# Editing a nanobody against an Hsp70 family protein

The target is an Hsp70 family protein from Actinomycetota.

Target sequence, possibly a single domain: MSDRAYHLGIDLGTTFTACGLARDGRAEVVTLGVRTAAVPTVAHRLAGGAFLGGEAAENRAVSEPARVAREFKRRLGDPTPLLLGGQPVDPTRLYAEVLGWVVDHARTTEGQGPELVAVTHPAT

Starting nanobody, numbered sequentially rather than by an antibody scheme: QVQLVESGGALVQPGGSLRLSCAASGFSLYSLLVRWYRQAPGKEREWVAGMVVTAGLTSYEDSVKGRFTISRDDARNTVYLQMNSLKPEDTAVYYCNVLFRRDYWGQGTQVTVSS

Modelled complex:
Amino acid sequence: MSDRAYHLGIDLGTTFTACGLARDGRAEVVTLGVRTAAVPTVAHRLAGGAFLGGEAAENRAVSEPARVAREFKRRLGDPTPLLLGGQPVDPTRLYAEVLGWVVDHARTTEGQGPELVAVTHPAT
Amino acid sequence: QVQLVESGGALVQPGGSLRLSCAASGFSLYSLLVRWYRQAPGKEREWVAGMVVTAGLTSYEDSVKGRFTISRDDARNTVYLQMNSLKPEDTAVYYCNVLFRRDYWGQGTQVTVSS
Repeated sequence: MSDRAYHLGIDLGTTFTACGLARDGRAEVVTLGVRTAAVPTVAHRLAGGAFLGGEAAENRAVSEPARVAREFKRRLGDPTPLLLGGQPVDPTRLYAEVLGWVVDHARTTEGQGPELVAVTHPAT
Repeated sequence: QVQLVESGGALVQPGGSLRLSCAASGFSLYSLLVRWYRQAPGKEREWVAGMVVTAGLTSYEDSVKGRFTISRDDARNTVYLQMNSLKPEDTAVYYCNVLFRRDYWGQGTQVTVSS
């Protein structure tokens, strides 16, 4: 049984994040949530410094609102950091951490990482 | 064979500069997430800087912002970390991390900032 290489396309929006993969000339949706294809664009900073994305991060907003960030894509040029759990975090880092979370989710689901990651850019 | 090799670590005086390299072989760095981490003796590995290669976006840990710059050279399949205004607290082994089929790490390069 051979491994199957795939490409990953990520649409990290201001409010929602969605993901698809392409393999053997076919595209399919990656289910990022428990039962959903799309998840909120949210990052949660764990006490140990790692980040959660998706529904797990959204669920932490009730109990740990000071450690959850939203809508940070709008702030990618903004020099003002967010404070998450008292620690300053660059909005660009939050964007990168959510992208990493999506890639890690896909790798776990597929049993191997993608060969290429494409990120959908909004028109400027 | 897939390989990441960090280089450029050295002993340098406070206020000095170094450029670290992370060279990839066996795969392309284009369209990947590239990150730099560091680990000081007796401490946990910490994130330092990252690049979303496909979007050309960079980010930095707050204590290195304005002093460190991540960049890339696609022709050499290499990512760089330019470190300026080095401080003793920057002393650590620096690691390059790249996502490919697996989560790849280099073996690290030692940076020592001491008088």

Every structure and binding effect here comes from computation, not from experiment.

## Step 1: V52->I

What does one extra carbon in the binder's CDR2 loop, V52->I, do?

Prediction: The variant ranks far worse than its parent, the starting design. Binder V52 rests against A96 and L99 on a target helix. Isoleucine keeps the branched, hydrophobic character suited to that surface, yet the variant cannot be placed reliably on the target, so no new contacts explain the loss.

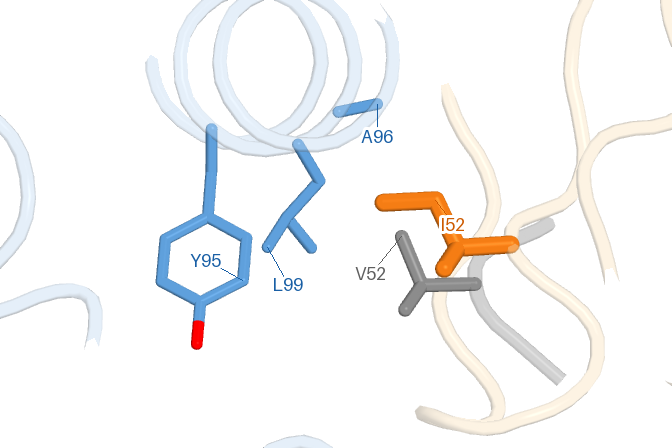
V52->I beside target Y95, A96 and L99, with the old side chain gray, the new one orange and target residues blue. Here and below, any dashes link polar atoms that lie close in one sampled model; the text goes by what most predictions agree on, which may be fewer bonds.

## Step 2: S31->G + L57->F + L99->M

How does the binder fare with an edit in each CDR, S31->G + L57->F + L99->M?

Prediction: Its predicted affinity is far lower. In the parent, S31 touches target L116 and shares a backbone hydrogen bond with target V117, while binder L57 and L99 meet target Y95 and V103, respectively. The variant has no dependable bound structure. Glycine may loosen CDR1, or the larger residues may fit poorly, but these effects cannot be separated.

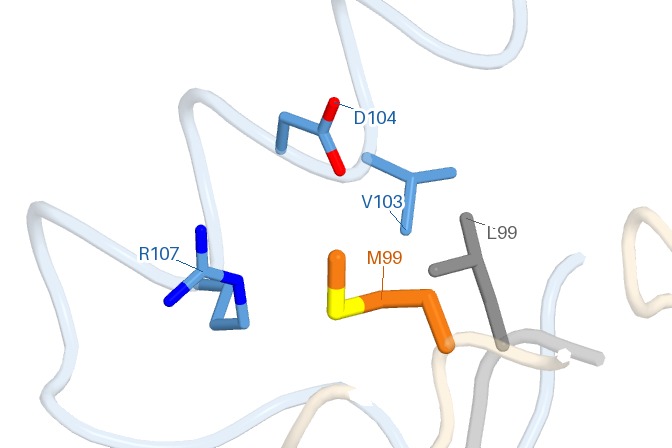
Binder L99->M with target V103, D104 and R107.

## Step 3: L57->V + F100->M + R101->I

What follows from the hydrophobic replacements L57->V + F100->M + R101->I?

Prediction: This design ranks far worse. The parent's L57 lies against target Y95, its F100 grazes target G113, P114 and E115, and its R101 bonds backbone to backbone with G113. No clear binding mode emerges after the edits. Valine's shorter reach and the loss of arginine's charge are both possible causes.

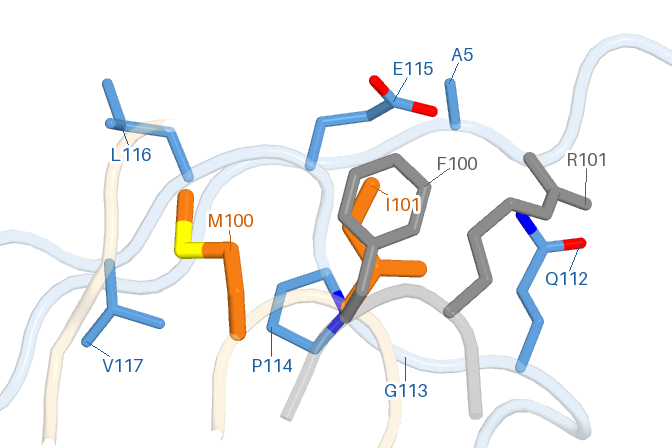
R101->I and F100->M along the target stretch from Q112 to V117.

## Step 4: T54->S

Does removing a methyl group from CDR2, T54->S, matter?

Prediction: Yes, predicted affinity is lower. Binder T54 only brushes target V117, V119 and H121, and the serine variant's placement is uncertain. Serine keeps the hydroxyl, so threonine's methyl may help with packing or loop shape, though such light contacts explain little.

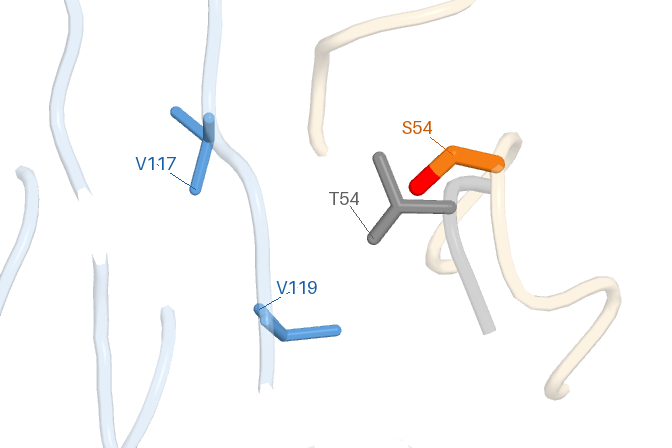
T54->S near target V117 and V119.

## Step 5: L57->P + F100->Y + R101->A

Where does L57->P + F100->Y + R101->A leave the design?

Prediction: It ranks far worse than the parent. Proline replaces the leucine lying on target Y95 and constrains the CDR2 backbone. In CDR3, tyrosine adds a hydroxyl near target P114, and alanine trims the residue whose backbone bonds to target G113. With no trustworthy model of the complex, none can be singled out.

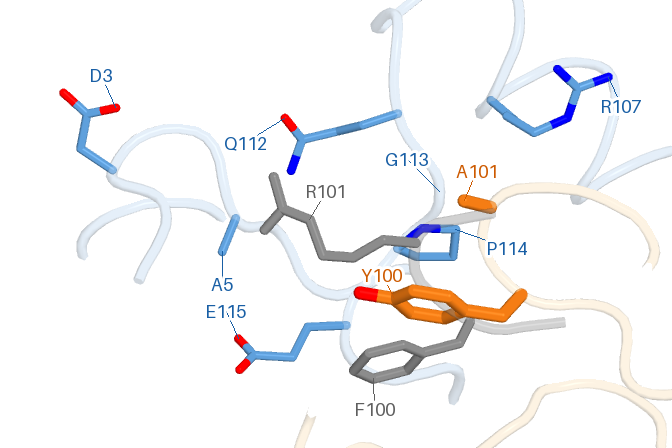
R101->A and F100->Y with target R107, G113, P114 and E115.

## Step 6: T58->R

What happens when T58->R puts a long, positive side chain into CDR2?

Prediction: Predicted affinity is much lower. Binder T58 makes only glancing contact with target T92, and the arginine variant settles into no convincing position. Extra bulk, or positive charge near target R93, might be responsible, but the old contact alone does not account for the drop.

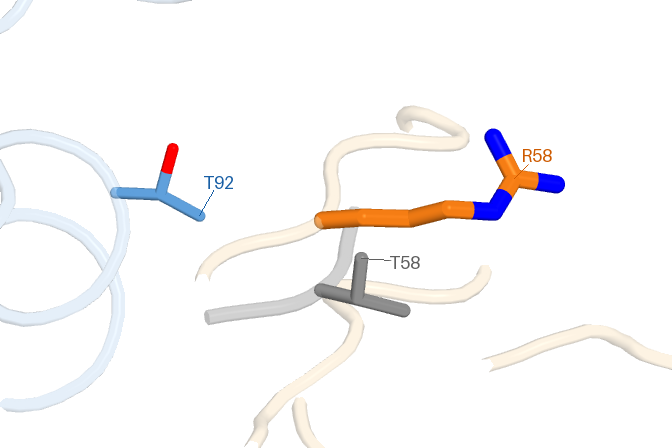
T58->R next to target T92.

## Step 7: L57->N

How does a polar residue of similar size compare with leucine in L57->N?

Prediction: Asparagine ranks far worse. Binder L57 leans on the aromatic target residue Y95, whereas the variant's contacts cannot be assigned with confidence. Because this edit stands alone, it suggests that the position needs nonpolar surface. An amide is costly to take out of water unless it finds hydrogen-bond partners.

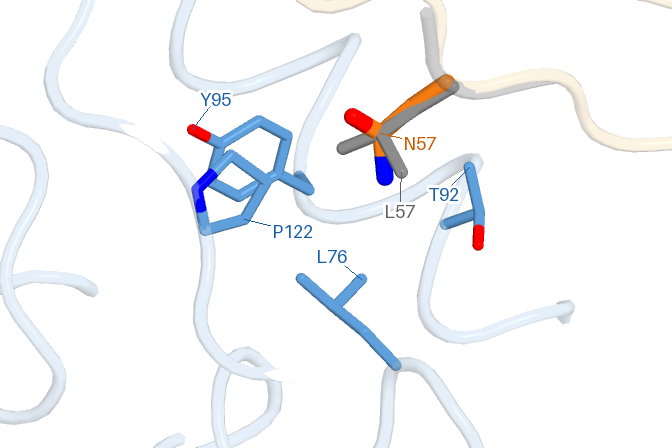
L57->N among target L76, T92, Y95 and P122.

## Step 8: T58->Y + L99->M + F100->Y

What is the combined effect of T58->Y + L99->M + F100->Y?

Prediction: The result is a far lower predicted affinity. Of the original binder residues, only L99 sits firmly on the target, at V103. T58 skims target T92, and F100 skims the target loop around P114. The variant lacks a reliable bound arrangement. Both CDR3 edits appear in earlier losing combinations, but never alone, so their individual costs are unknown.

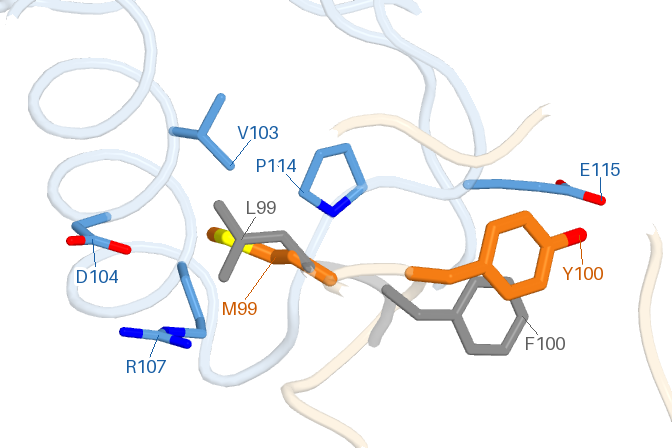
Binder L99->M and F100->Y with target V103, R107, P114 and E115.

## Step 9: S59->N

What comes of exchanging a hydroxyl for an amide with S59->N?

Prediction: The design ranks much worse, and the starting sequence is still the parent. Binder S59 nestles against target T92 and R93. Asparagine is also polar but larger, and it leaves the binding mode unresolved. Serine's particular size may suit this close approach to the helix.

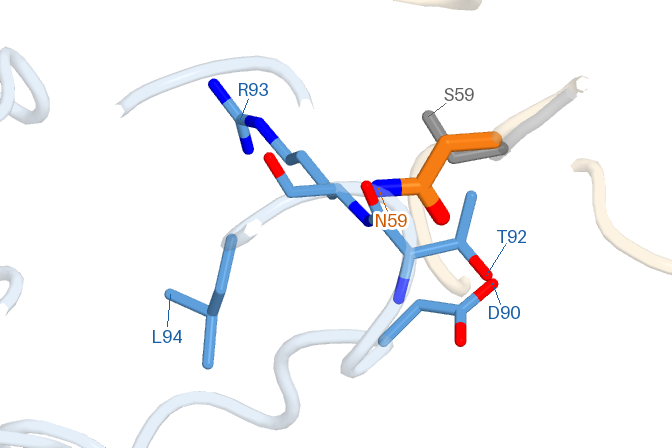
S59->N, with the variant laid onto the earlier design's pose, beside target D90, T92, R93 and L94.

## Step 10: R102->G

What if R102->G removes a CDR3 side chain altogether?

Prediction: Predicted affinity is higher, and R102->G is carried forward in the new parent. Position 102 touches target R107 only lightly, before and after. The new contacts appear in CDR1, where binder L32 now lies against target L99 and V117. Removing a positive charge near R107 may ease repulsion, or glycine's flexibility may let the nanobody sit closer to this hydrophobic patch.

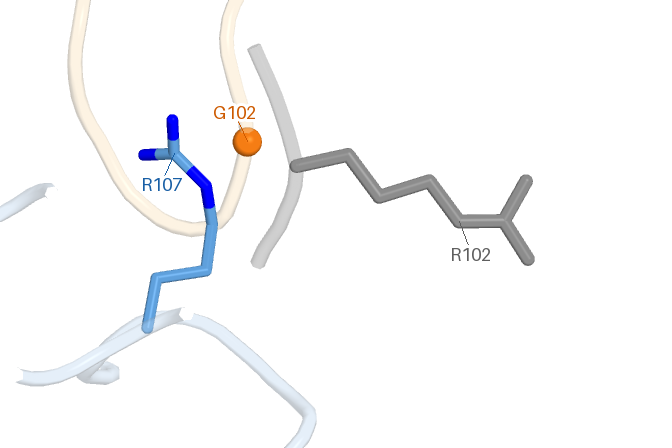
R102->G beside target R107.

## Step 11: L99->I

Does the target distinguish leucine from its isomer in the binder edit L99->I?

Prediction: It does, and isoleucine ranks worse. In the parent, binder L99 covers target G100 and V103. Isoleucine keeps V103 but loses G100. The two side chains are similarly hydrophobic, so shape is the likely difference: branching next to the backbone seems to fit this helix face less well.

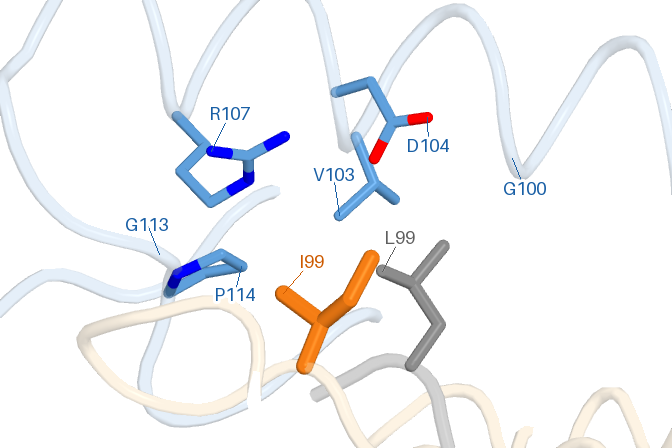
Binder L99->I with target G100, V103, D104 and R107.

## Step 12: L33->H + S59->Y + R101->I

How does the design respond to L33->H + S59->Y + R101->I?

Prediction: Its predicted affinity is lower. The nanobody binds in a different pose. Binder L33 rests on target A96, while H33 meets target E97 and G100 and bonds through its backbone to D104. Position 59 shifts from target T92 and R93 to R93 and A96.

Binder R101 has a backbone bond to target G113 and, in this parent, a salt bridge to target E115. I101 loses both and merely grazes target T108. The new contacts apparently fail to repay these losses, although no single edit can be blamed.

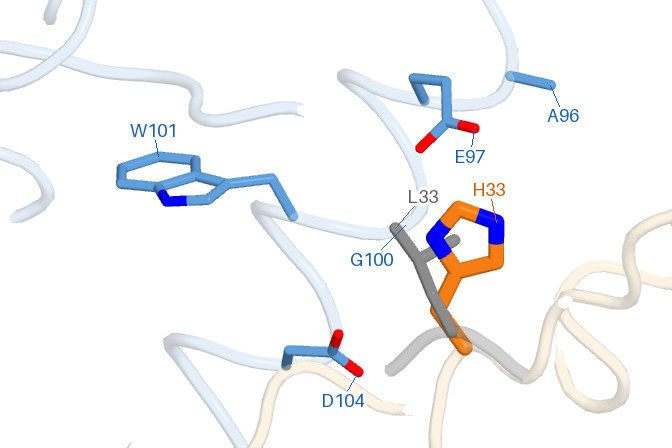
L33->H, with the old binder laid onto the new pose, near target A96, E97, G100 and D104.

## Step 13: L33->A + V52->A + R101->Q

What do the shorter side chains of L33->A + V52->A + R101->Q bring?

Prediction: They bring a far lower predicted affinity. Binder L33 and V52 both cover target A96, and V52 also reaches target L99. Alanines offer less hydrophobic surface there, and neutral glutamine cannot reproduce R101's salt bridge to target E115. Any of these could contribute, but the modelled complex is too uncertain to say which.

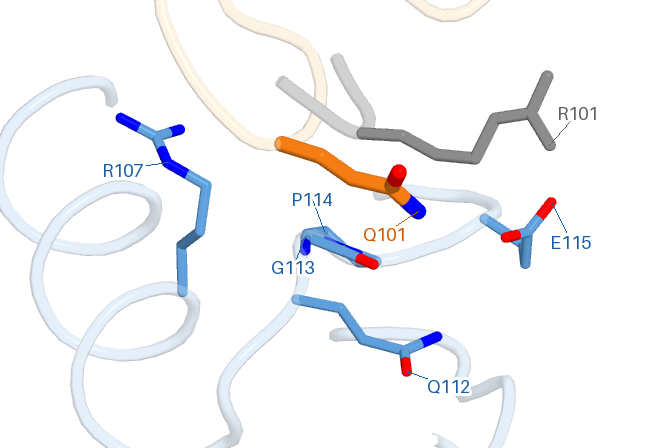
R101->Q, with the variant laid onto the earlier design's pose, near target R107, G113, P114 and E115.

## Step 14: T54->L + S59->G + L99->Y

How does T54->L + S59->G + L99->Y compare with the parent?

Prediction: It ranks far worse. Leucine enlarges a residue at the edge of target V117 and V119, glycine removes the side chain meeting target T92 and R93, and tyrosine puts a large ring where leucine fits target G100 and V103. No well-defined complex results. Crowding and lost packing are both plausible.

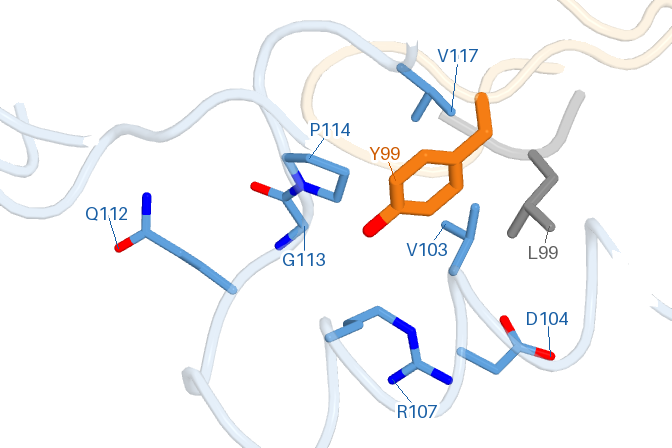
Binder L99->Y with target V103, D104, R107 and P114.

## Step 15: D103->Q

What does neutralizing a CDR3 charge with D103->Q change?

Prediction: Predicted affinity is about the same, and the parent keeps D103. The aspartate lightly touches target R107, and glutamine lightly touches target D104 instead, which suggests a peripheral position. Binder L32 also loses its packing against target L99 and V117, so contacts alone do not explain the level outcome.

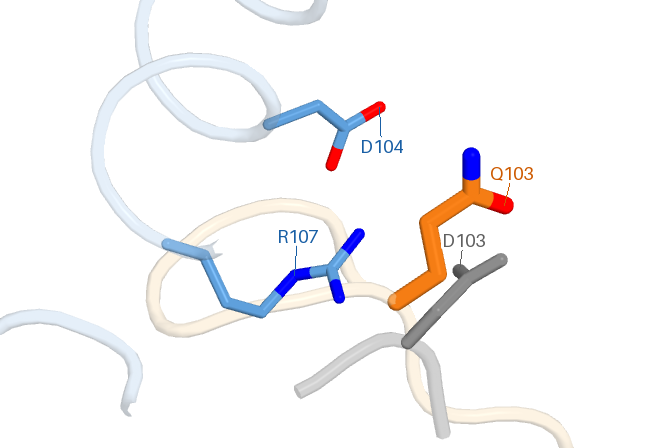
Binder D103->Q with target D104 and R107.

## Step 16: F100->S

What happens when F100->S trades an aromatic ring for a small polar group?

Prediction: The variant ranks better, so F100->S joins R102->G in the parent. Binder F100 presses against target E115, while serine makes light contact with target V103, R107, G113 and P114. A bulky hydrophobic ring is a poor partner for glutamate, and removing it may let CDR3 lie more comfortably between the target's helix and loop.

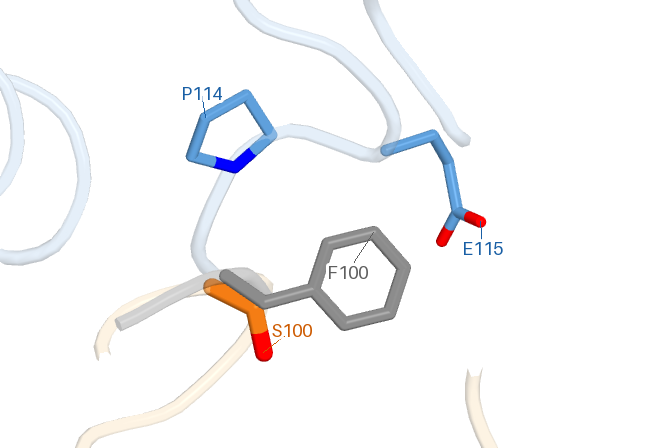
F100->S beside target P114 and E115.

## Step 17: V52->I

How does V52->I fare now that CDR3 has changed?

Prediction: It ranks about level with the parent, and valine stays. Both side chains contact target Y95, A96 and L99, but with isoleucine, binder L57 loses its hold on Y95. The same edit is very costly in step 1, so its effect depends on the surrounding sequence. A better-seated binder may absorb the extra carbon more easily.

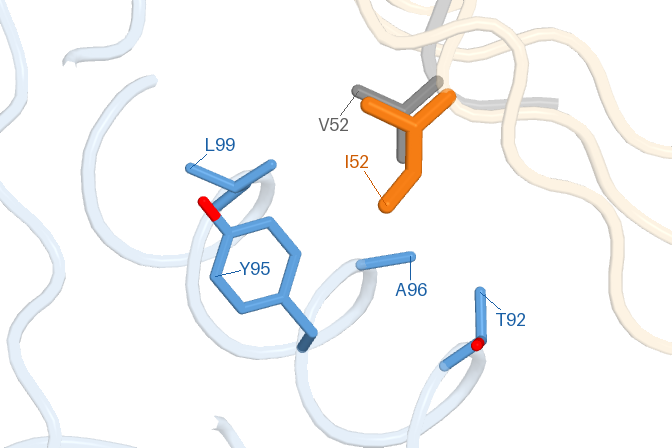
V52->I with target T92, Y95, A96 and L99.

## Step 18: T54->K

What is the effect of placing lysine in CDR2 with T54->K?

Prediction: Predicted affinity is far lower. Binder T54 sits at the fringe of target V117 and V119, and the variant has no credible docked position. Those valines offer nothing to balance a charge. Since serine also loses ground, as does leucine in a combination, threonine's compact, branched shape may be what matters.

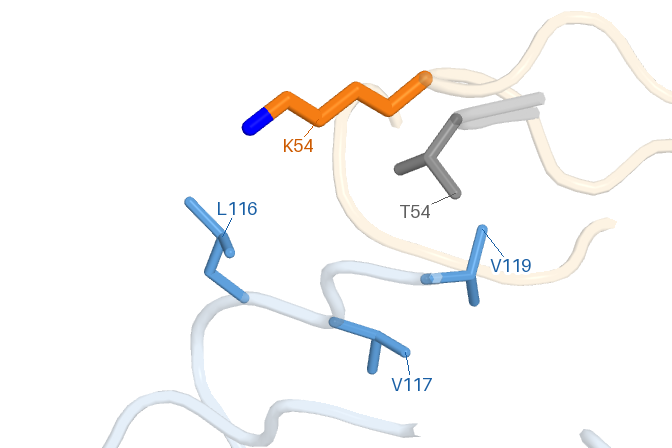
T54->K near target L116, V117 and V119.

## Step 19: A55->L + S100->G + R101->K

What results from editing CDR2 and CDR3 together with A55->L + S100->G + R101->K?

Prediction: The design ranks better, and all three edits are kept. Binder A55 has no consistent target contact, but leucine reaches target Y95 and H121. The backbones of binder G100 and K101 now hydrogen bond to target R107, while the old backbone bond to target G113 disappears. Lysine preserves arginine's packing and salt bridge with target E115 and adds contact with P114. Binder L99, meanwhile, loses target V103.

Wider hydrophobic coverage and a flexible loop that presents its backbone to R107 could both help, but the gain belongs to the edits as a group.

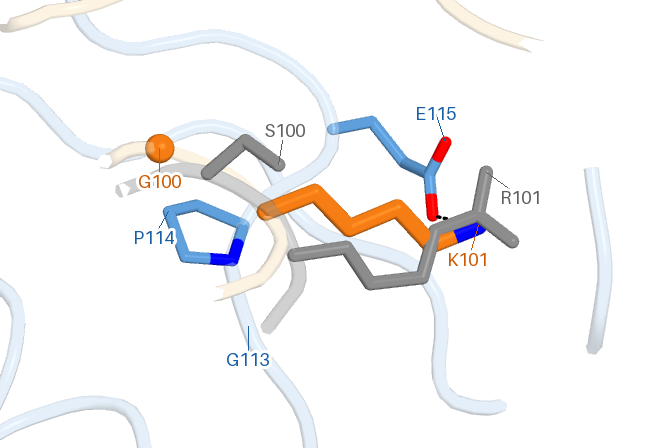
R101->K and S100->G with target G113, P114 and E115.

## The resulting design

The best design overall comes from step 19: QVQLVESGGALVQPGGSLRLSCAASGFSLYSLLVRWYRQAPGKEREWVAGMVVTLGLTSYEDSVKGRFTISRDDARNTVYLQMNSLKPEDTAVYYCNVLGKGDYWGQGTQVTVSS

Relative to the start, it carries A55->L + F100->G + R101->K + R102->G. It ranks far better than the starting nanobody, and its interface is predicted with confidence.

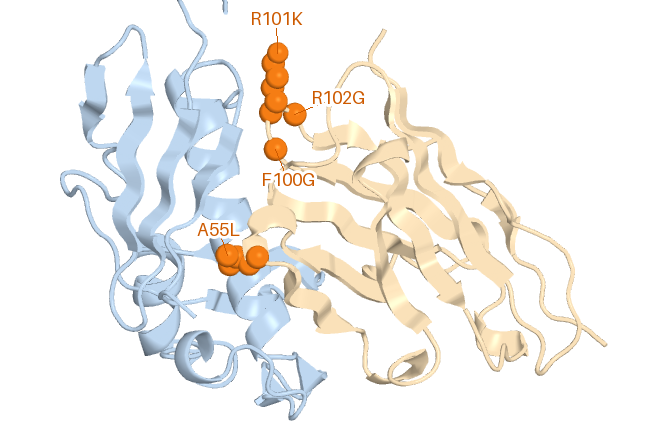
The whole final complex, with the target pale blue, the binder pale orange and side chains that differ from the start as orange spheres.

## What does this target want from a binder?

The predictions favor aliphatic side chains over the target's helix and the neighboring strand. Binder L32 covers target L99, V103 and V117, binder L33 and V52 meet A96, and binder L55 and L57 share Y95. At binder position 99, leucine is preferred to isoleucine.

In CDR3, they favor small residues at 100 and 102 around a positive residue at 101. The resulting glycine, lysine, glycine stretch offers its backbone to target R107 and its charge to target E115. The framework also takes part, though no step tests it: binder W47 lies on target R93, and binder R35 and K65 form salt bridges with target E97 and D90, respectively.

The predictions argue against asparagine at binder position 57 or 59, serine or lysine at 54, and arginine at 58. They favor keeping T54, T58 and S59, preserving the hydrophobic contacts of CDR2, and avoiding bulk on either side of the positive charge at 101.